# Nanobody substitutions at the HypC interface

The target was HypC, a bacterial hydrogenase assembly protein. Its site consisted mainly of strands and loops, presenting hydrophobic side chains beside exposed backbone groups.

Target sequence: MCLAVPMKVIEINGSLGMGEVGGVKREINLMLLSDIKIGEYVIVHAGSAIQKLDEAEAEKTLSLLREMVEKTNYFPSELLCMNYQ

Starting nanobody: EVQLVESGGGLVQPGGSLRLSCAASGVTFRDSVMGWFRQAPGKGREFVATHFSGLGLTRTNYADSVKGRFTISRDNAGNSVYLQMNSLRAEDTAVYYCLFLTPDPEDPWNSIEYWGQGTQVTVSS

Predicted starting complex, target first:
């Protein structure tokens, strides 16, 4: 089981930042990515941002996650585990 | 027990090259973020380079001041990470530290941070 979560970058302080998803805020490490700006979306794994997402892909992924949570109590592991293999 | 040991520092003239090594034990390289930071006298510790390989992805990133001159690499079989430093300048003089961020088995939202002891690089004519 992998945990790779899309988050919006809401604060940046050097190599660290703050990401937000569904009202939850967590400190994230931004050192793997260059040229990240507040308001952009990233995939976060184990506290580190590992990939930048465009806004359309981020919104599609978040919309699917939101719909699954609202609709049923299915474990959303496939949505949290982006297809990076 | 996790141990990180840097080596390869020394005194070199401007324009020269050095290769730093960081030998890791007690840590799993899979899904770890690896990196190099440096600290010059009287300054804070600054980012130099990072490497991540996991989840089907490989990512590297460099500070603008070292792009094109420094290369981070890893040897998964030997549990080592390297920093090849070419075209060295006086401004590169610093203690260089190896960093590993290893996923926390008790908190999947976080990593455990490990630092080496540092190795001195001096670039002087």
């Amino acid at each position: 089981m992998c945990l790779a979560v899309p988050m919006k970058v809401i604060e940046i302080n050097g190599s660290l930042g703050m990401g937000e998803v569904g009202g939850v805020k967590r400190e994230i490490n931004l050192m793997l990515l260059s040229d990240i700006k507040i308001g952009e979306y990233v995939i976060v794994h184990a506290g580190s941002a590992i990939q930048k997402l465009d806004e359309a892909e981020a919104e599609k992924t978040l919309s699917l996650l939101r719909e699954m949570v609202e609709k049923t109590n299915y474990f959303p592991s496939e949505l949290l585990c982006m297809n990076y293999q | 027990e996790v141990q990180l040991v840097e080596s390869g520092g020394g005194l070199v003239q401007p324009g020269g090259s050095l290769r730093l090594s960081c030998a890791a034990s007690g840590v799993t390289f899979r899904d770890s973020v690896m990196g190099w930071f440096r600290q010059a006298p009287g300054k804070g510790r600054e980012f130099v380079a990072t490497h991540f390989s996991g989840l089907g992805l490989t990512r590297t990133n460099y500070a603008d001041s070292v792009k094109g001159r420094f290369t981070i690499s890893r040897d998964n079989a030997g549990n080592s990470v390297y920093l090849q430093m070419n075209s060295l300048r006086a401004e590169d003089t610093a203690v260089y530290y190896c960093l590993f961020l290893t996923p926390d088995p008790e908190d999947p939202w976080n990593s455990i941070e490990y630092w080496g002891q540092g190795t001195q690089v001096t670039v002087s004519s």

All structures and outcomes here were computed from a model and remain unverified by measurement. Numbering is sequential along each chain, not by an antibody scheme, and residues are the binder's unless assigned to the target.

Initially, the framework and the first two binding loops, CDR1 and CDR2, gathered around target Met31 and Leu32. CDR2 also covered target His45 and Ile50, while CDR3 hydrogen-bonded to the backbone of target Ala46 and Gly47. Each variant was made from, and compared with, the best design so far, called the template. Only improvements were carried forward.

## Around the target's Met31 and Ala46 loops

The variant p.Gly56Ile with p.Asn110Ser was classified as affinity-neutral in the prediction. In CDR2, Ile56 packed against target Leu3, whereas glycine had only grazed target Tyr84. In CDR3, Ser110 gained a backbone hydrogen bond with target Ala46. The pose shifted, and the added contacts brought no evident benefit.

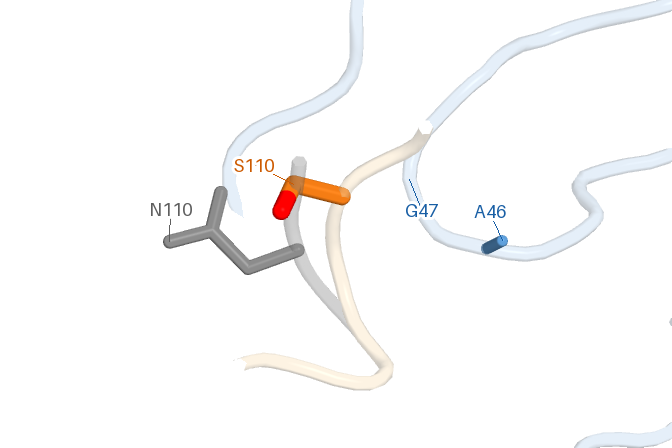
The p.Asn110Ser substitution, with the old side chain gray, the new one orange, and target Ala46 and Gly47 blue. Each close-up shows one of several predicted models, with close polar atoms joined by dashes; the text counts only contacts that most of the models share.

With p.Thr50Ser, p.Leu99Ser and p.Pro103Phe, the binder was predicted to hold the target less firmly. Thr50 of CDR2 and Leu99 of CDR3 had rested on target Met31, and Pro103 of CDR3 on target Ala46. The variant could not be placed reliably; small polar serines may have left the methionine poorly covered.

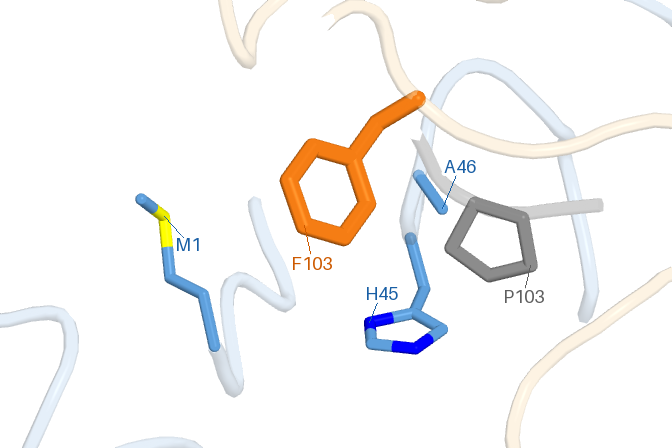
The p.Pro103Phe substitution beside target Met1, His45 and Ala46.

On this prediction, p.Thr50Leu with p.Leu101His would make binding weaker. No dependable pose emerged. Leucine may have been too bulky where Thr50 met target Met31, or histidine too polar where Leu101 of CDR3 had skimmed the same residue.

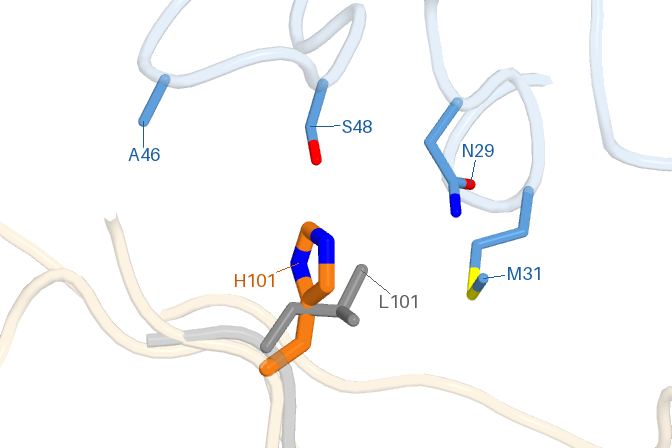
The p.Leu101His substitution, laid onto the template's pose, near target Asn29, Met31 and Ser48.

The variant p.Gly56Arg with p.Pro103Lys was annotated as affinity-lowering in the model. Its placement was uncertain, leaving the cause unresolved. Long cationic side chains replaced both a flexible glycine and the compact ring that had lain against target Ala46.

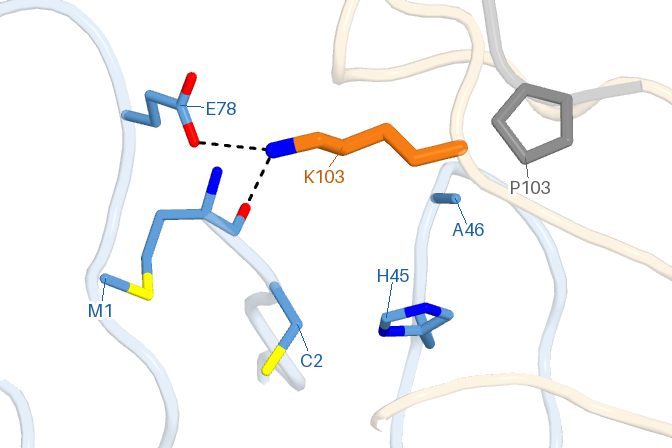
The p.Pro103Lys substitution beside target Met1, Ala46 and Glu78.

The combination p.Thr50Pro, p.Leu55Phe and p.Pro103Glu was evaluated for binding, and the computed call was neutral. In a shifted pose, Pro50 lost threonine's hydrogen bond but touched target Leu32 as well as Met31. Phe55 in CDR2 extended from target His45 to Leu3 and Ile50, and Glu103 met target Met1. Lost backbone pairing between CDR3 and target Ala46 and Gly47 may have offset the broader packing.

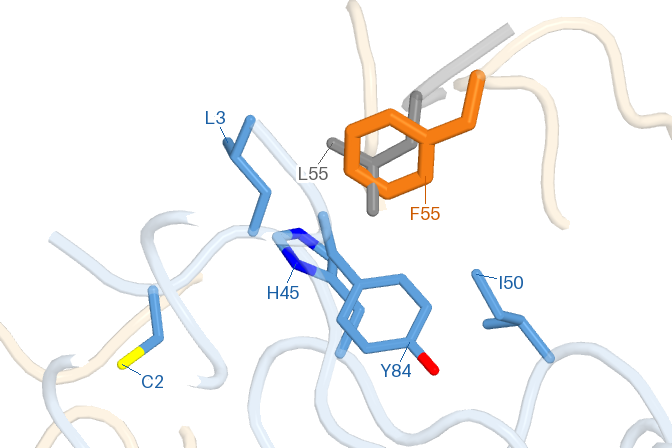
The p.Leu55Phe substitution among target Leu3, His45 and Ile50.

The p.Asp31Asn and p.Thr50Val substitutions enhanced predicted affinity and entered the template. In CDR1, Asn31 made a backbone hydrogen bond to target His45, which aspartate had scarcely reached. Val50 gave up the hydrogen bond to target Met31 but packed on both that residue and target Leu32. Valine keeps threonine's branched shape without its hydroxyl, plausibly suiting this hydrophobic patch, although neither substitution was tested alone.

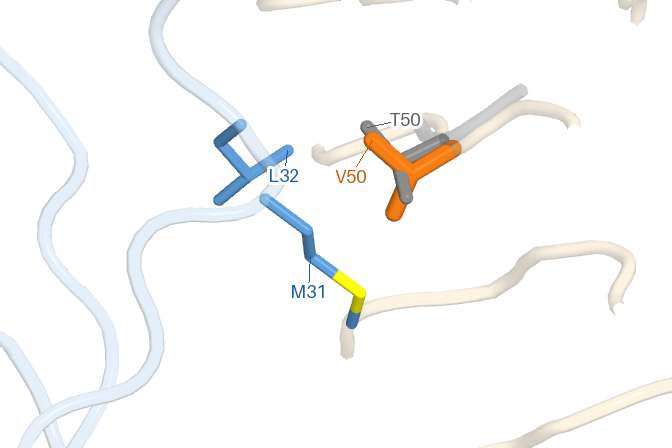
The p.Thr50Val substitution against target Met31 and Leu32.

## Around the target's His45 and amino terminus

The variant p.Val33Lys with p.Pro103Val was classified as strongly affinity-reducing in the prediction. Val33 of CDR1 had sat loosely by target Met31, Leu32 and Ser48. No reliable complex emerged; burying a charge there, or losing proline's rigidity beside target Ala46, could have been costly.

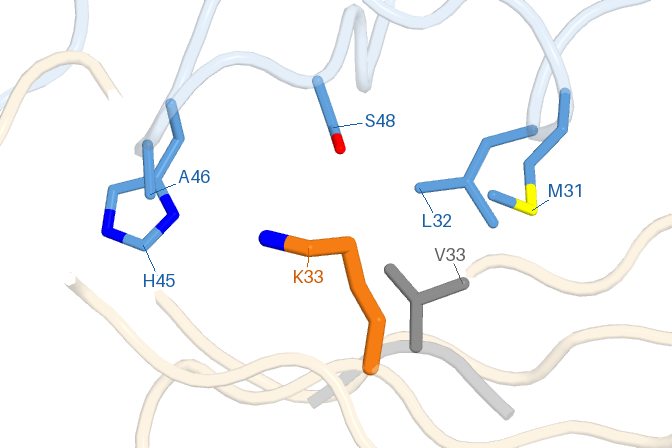
The p.Val33Lys substitution near target Met31, Leu32 and Ser48.

With p.Phe52Tyr, p.Asp104Asn and p.Pro108Arg, the modelled binder held the target about as firmly. Tyr52 in CDR2 still packed on target Leu32 and Ile50 and now hydrogen-bonded to target His45. In CDR3, Arg108 lost proline's packing on target Leu3, perhaps cancelling any gain, while position 104 had no lasting contact.

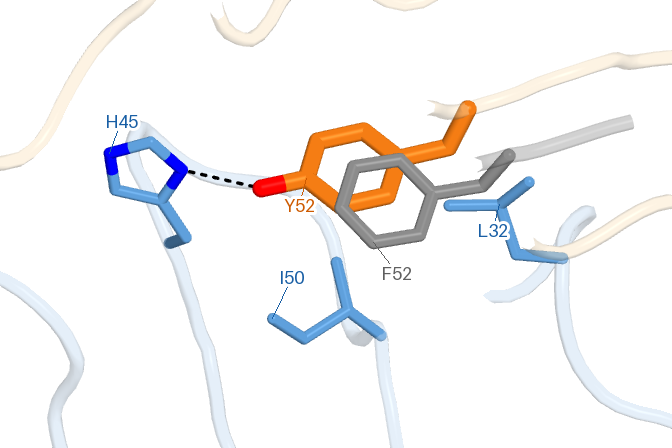
The p.Phe52Tyr substitution beside target Leu32, His45 and Ile50.

On this prediction, p.Phe52Tyr with p.Leu55Ile would weaken binding. The pose shifted, taking Tyr52 from target Leu32 to Ala4, and Ile55 from target His45 to Met1. The framework gained packing on target Leu32, but Phe47 and Val50 left target Met31, and Leu57 left target Ile50. These losses may have dominated.

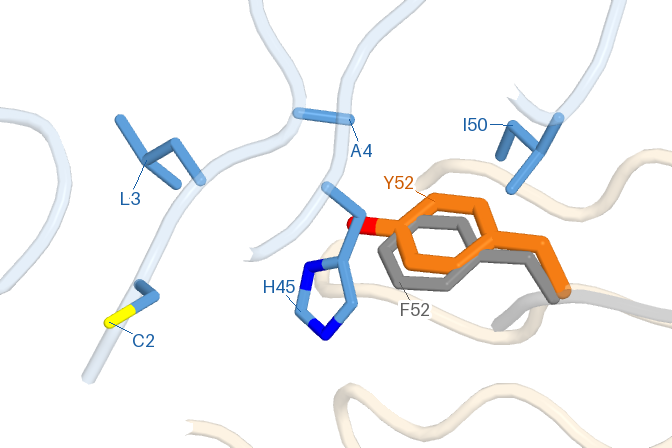
The p.Phe52Tyr substitution near target Ala4, His45 and Ile50, with the template laid onto the new pose.

The variant p.Leu101Met with p.Pro108Arg was annotated as affinity-preserving in the model. Met101 stayed as peripheral as leucine. Arg108 exchanged packing on target Leu3 for a salt bridge with target Glu78, apparently an even trade.

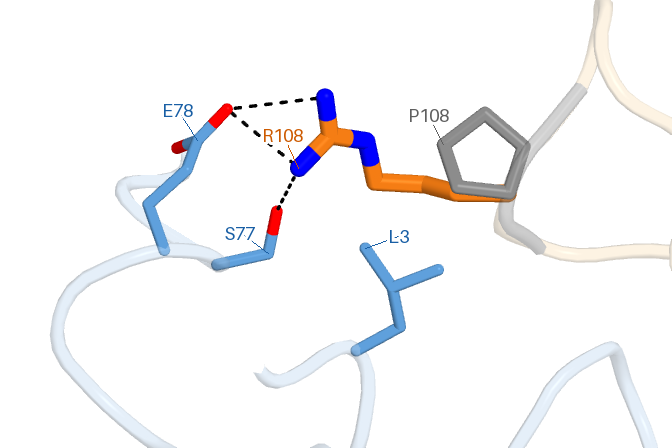
The p.Pro108Arg substitution beside target Leu3, Ser77 and Glu78.

For p.Asn31Ile, p.Gly56Asp and p.Ser111Trp together, the computed call on binding was strongly unfavorable. Ser111 of CDR3 had hydrogen-bonded to the backbone of target Ala46, and Asn31 to target His45. Tryptophan lacks serine's hydroxyl and might have crowded that close approach, but the pose was too uncertain to tell.

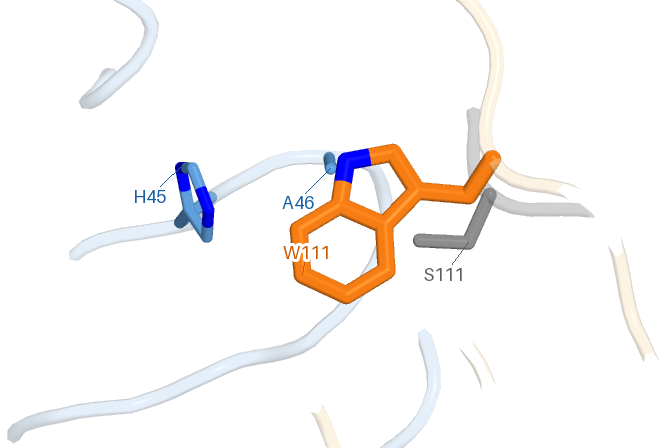
The p.Ser111Trp substitution, laid onto the template's pose, beside target His45 and Ala46.

The p.Phe52Tyr, p.Gly56Leu and p.Pro108Arg substitutions enhanced predicted affinity and were carried forward. The pose shifted, again placing Tyr52 on target Ala4, His45 and Ile50 and drawing Phe47 and Val50 off target Met31. Leu56 reached the target's helical Leu65 and Met68, offering hydrophobic surface that glycine lacked, and Arg108 lay along target Cys2 and Cys81. Because Tyr52 and Arg108 had appeared together in a neutral variant, Leu56 was a plausible contributor, though not an isolated one.

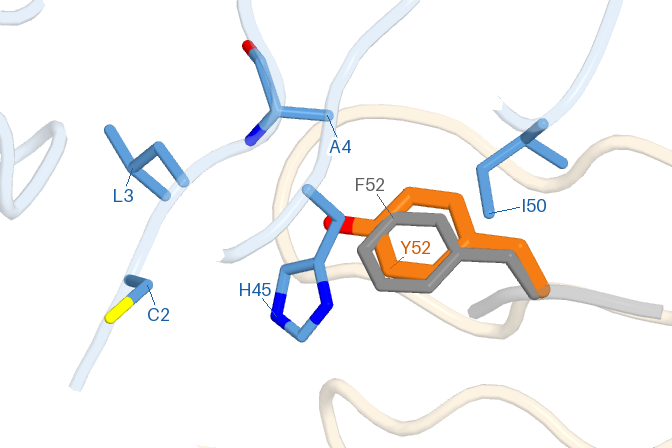
The p.Phe52Tyr substitution among target Ala4, His45 and Ile50, with the previous template laid onto the new pose.

## The CDR3 contact near target Arg26 and Met82

The variant combining p.Tyr52Pro, p.Arg108Pro and p.Trp109Phe was classified as strongly affinity-reducing in the prediction. Trp109 had nestled among target Met7, Arg26, Val44 and Met82 and hydrogen-bonded to the backbone of target Glu27. No trustworthy pose remained. Phenylalanine's smaller ring cannot donate a hydrogen bond, and Pro52 removed another aromatic ring, so either could have contributed.

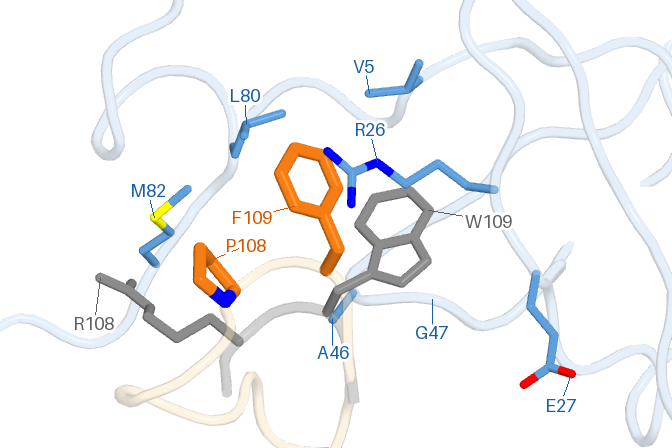
The p.Trp109Phe and p.Arg108Pro substitutions near target Arg26, Glu27 and Met82.

With p.Val33Phe and p.Trp109His, the binder was predicted to hold the target far less firmly. Its position could not be established. Histidine probably underfilled the tryptophan's site, while phenylalanine may have overfilled the space where Val33 met target Ile50.

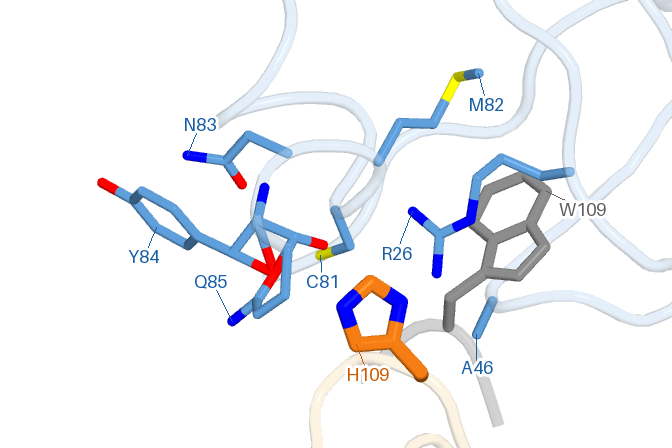
The p.Trp109His substitution, laid onto the template's pose, near target Arg26, Ala46 and Met82.

## CDR2 and the rim of the interface

On this prediction, p.Leu55Ile with p.Glu113Gln would make binding stronger, and both joined the template. Ile55 kept leucine's packing on target Met1 and Leu3, and Gln113 in CDR3 stayed on target Met31, so the contacts did not explain the gain. Removing a charge beside methionine may have helped. Ile55 had earlier appeared in a poorer variant, but with a different template and partner.

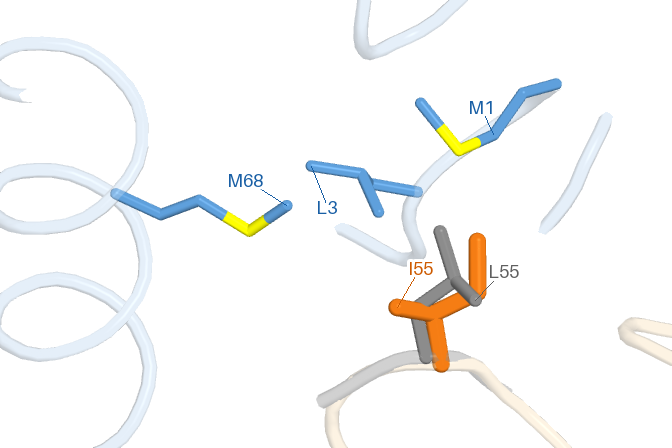
The p.Leu55Ile substitution beside target Met1, Leu3 and Met68.

The variant p.Arg30Ser with p.Leu101Met was annotated as affinity-preserving in the model. Position 30 in CDR1 made no persistent contact, and Met101, like leucine, only brushed target Leu32 and Ser48.

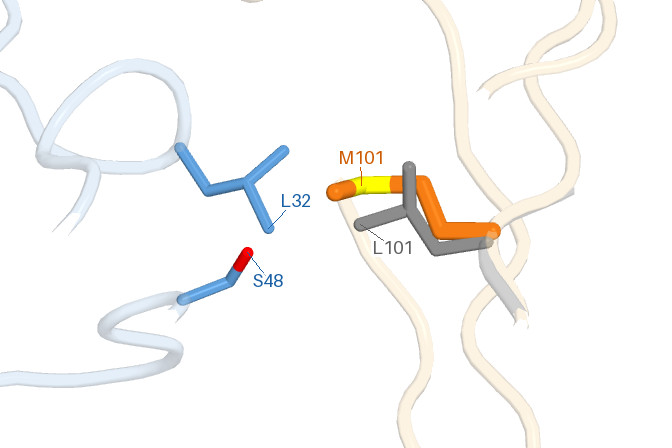
The p.Leu101Met substitution near target Leu32 and Ser48.

The pair p.Leu101Met and p.Asp104Asn was evaluated for binding, and the computed call was neutral. Met101 added only a glancing contact with target Met31, and position 104 remained unengaged, consistent with both tolerating conservative changes.

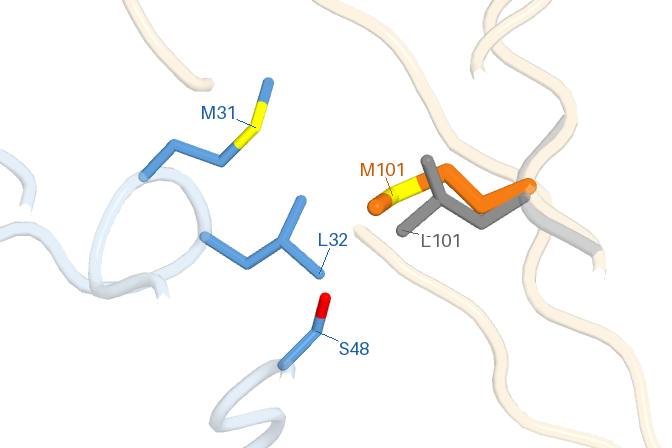
The p.Leu101Met substitution near target Met31, Leu32 and Ser48.

The p.Arg30Ser and p.Leu57Asn substitutions enhanced predicted affinity and were retained. Neither new side chain touched the target steadily, although Leu57 in CDR2 had grazed target Ile43 and Thr61. The benefit appeared indirect: nearby Arg59 gained packing on target Ile43 and a salt bridge with target Glu57, while Trp109 paired its backbone with that of target Cys81. Replacing leucine may have let Arg59 settle.

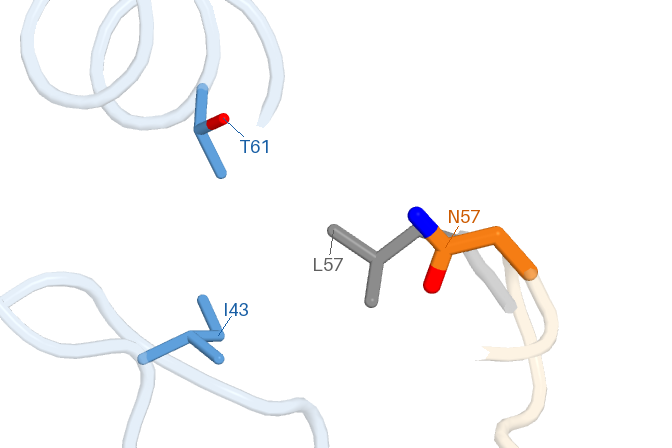
The p.Leu57Asn substitution near target Ile43 and Thr61.

The variant p.Tyr52Phe with p.Arg59Ala was classified as affinity-reducing in the prediction. Phe52 kept tyrosine's packing partners. Ala59 still touched target Gln51 but lost the hydrogen bond to it, the packing on target Ile43 and the salt bridge with target Glu57. Shortening the arginine was therefore the likelier cause.

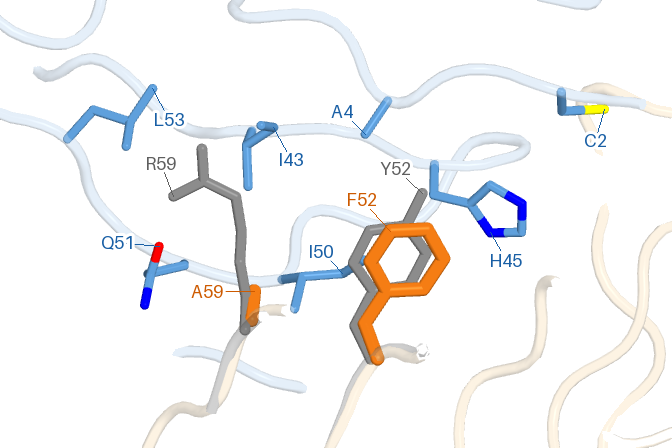
The p.Tyr52Phe and p.Arg59Ala substitutions among target Ile43, His45, Ile50 and Gln51.

## The whole interface

The best design carried p.Arg30Ser, p.Asp31Asn, p.Thr50Val, p.Phe52Tyr, p.Leu55Ile, p.Gly56Leu, p.Leu57Asn, p.Pro108Arg and p.Glu113Gln. It was predicted to be far better than the starting nanobody, with moderate confidence in its modelled interface.

Final sequence: EVQLVESGGGLVQPGGSLRLSCAASGVTFSNSVMGWFRQAPGKGREFVAVHYSGILNTRTNYADSVKGRFTISRDNAGNSVYLQMNSLRAEDTAVYYCLFLTPDPEDRWNSIQYWGQGTQVTVSS

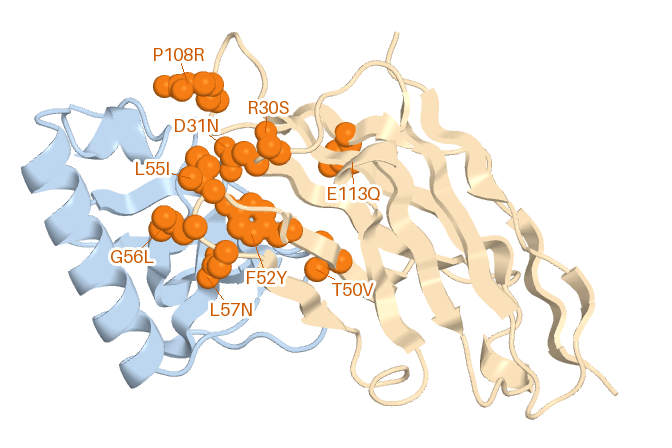
The final complex, with the target pale blue, the binder pale orange and side chains that differ from the start as orange spheres.

The predictions favored hydrophobic coverage of HypC, supported by hydrogen bonds to its exposed backbone. The apparent anchors were tryptophan at 109, an aromatic ring at 52 over target His45 and Ile50, and arginine at 59 reaching target Gln51 and Glu57. Around them, the favored design had compact valines at 33 and 50, aliphatic side chains at 55 and 56, neutral amides at 31 and 113, and a small serine at 111 beside target Ala46. Framework aromatics covered target Met31 and Leu32.

The predictions disfavored variants that shrank Trp109 or Arg59, put lysine or phenylalanine at 33, enlarged Ser111, placed serine or leucine at 50, or introduced charge at 56. Because these substitutions always came with others, each preference remained an inference.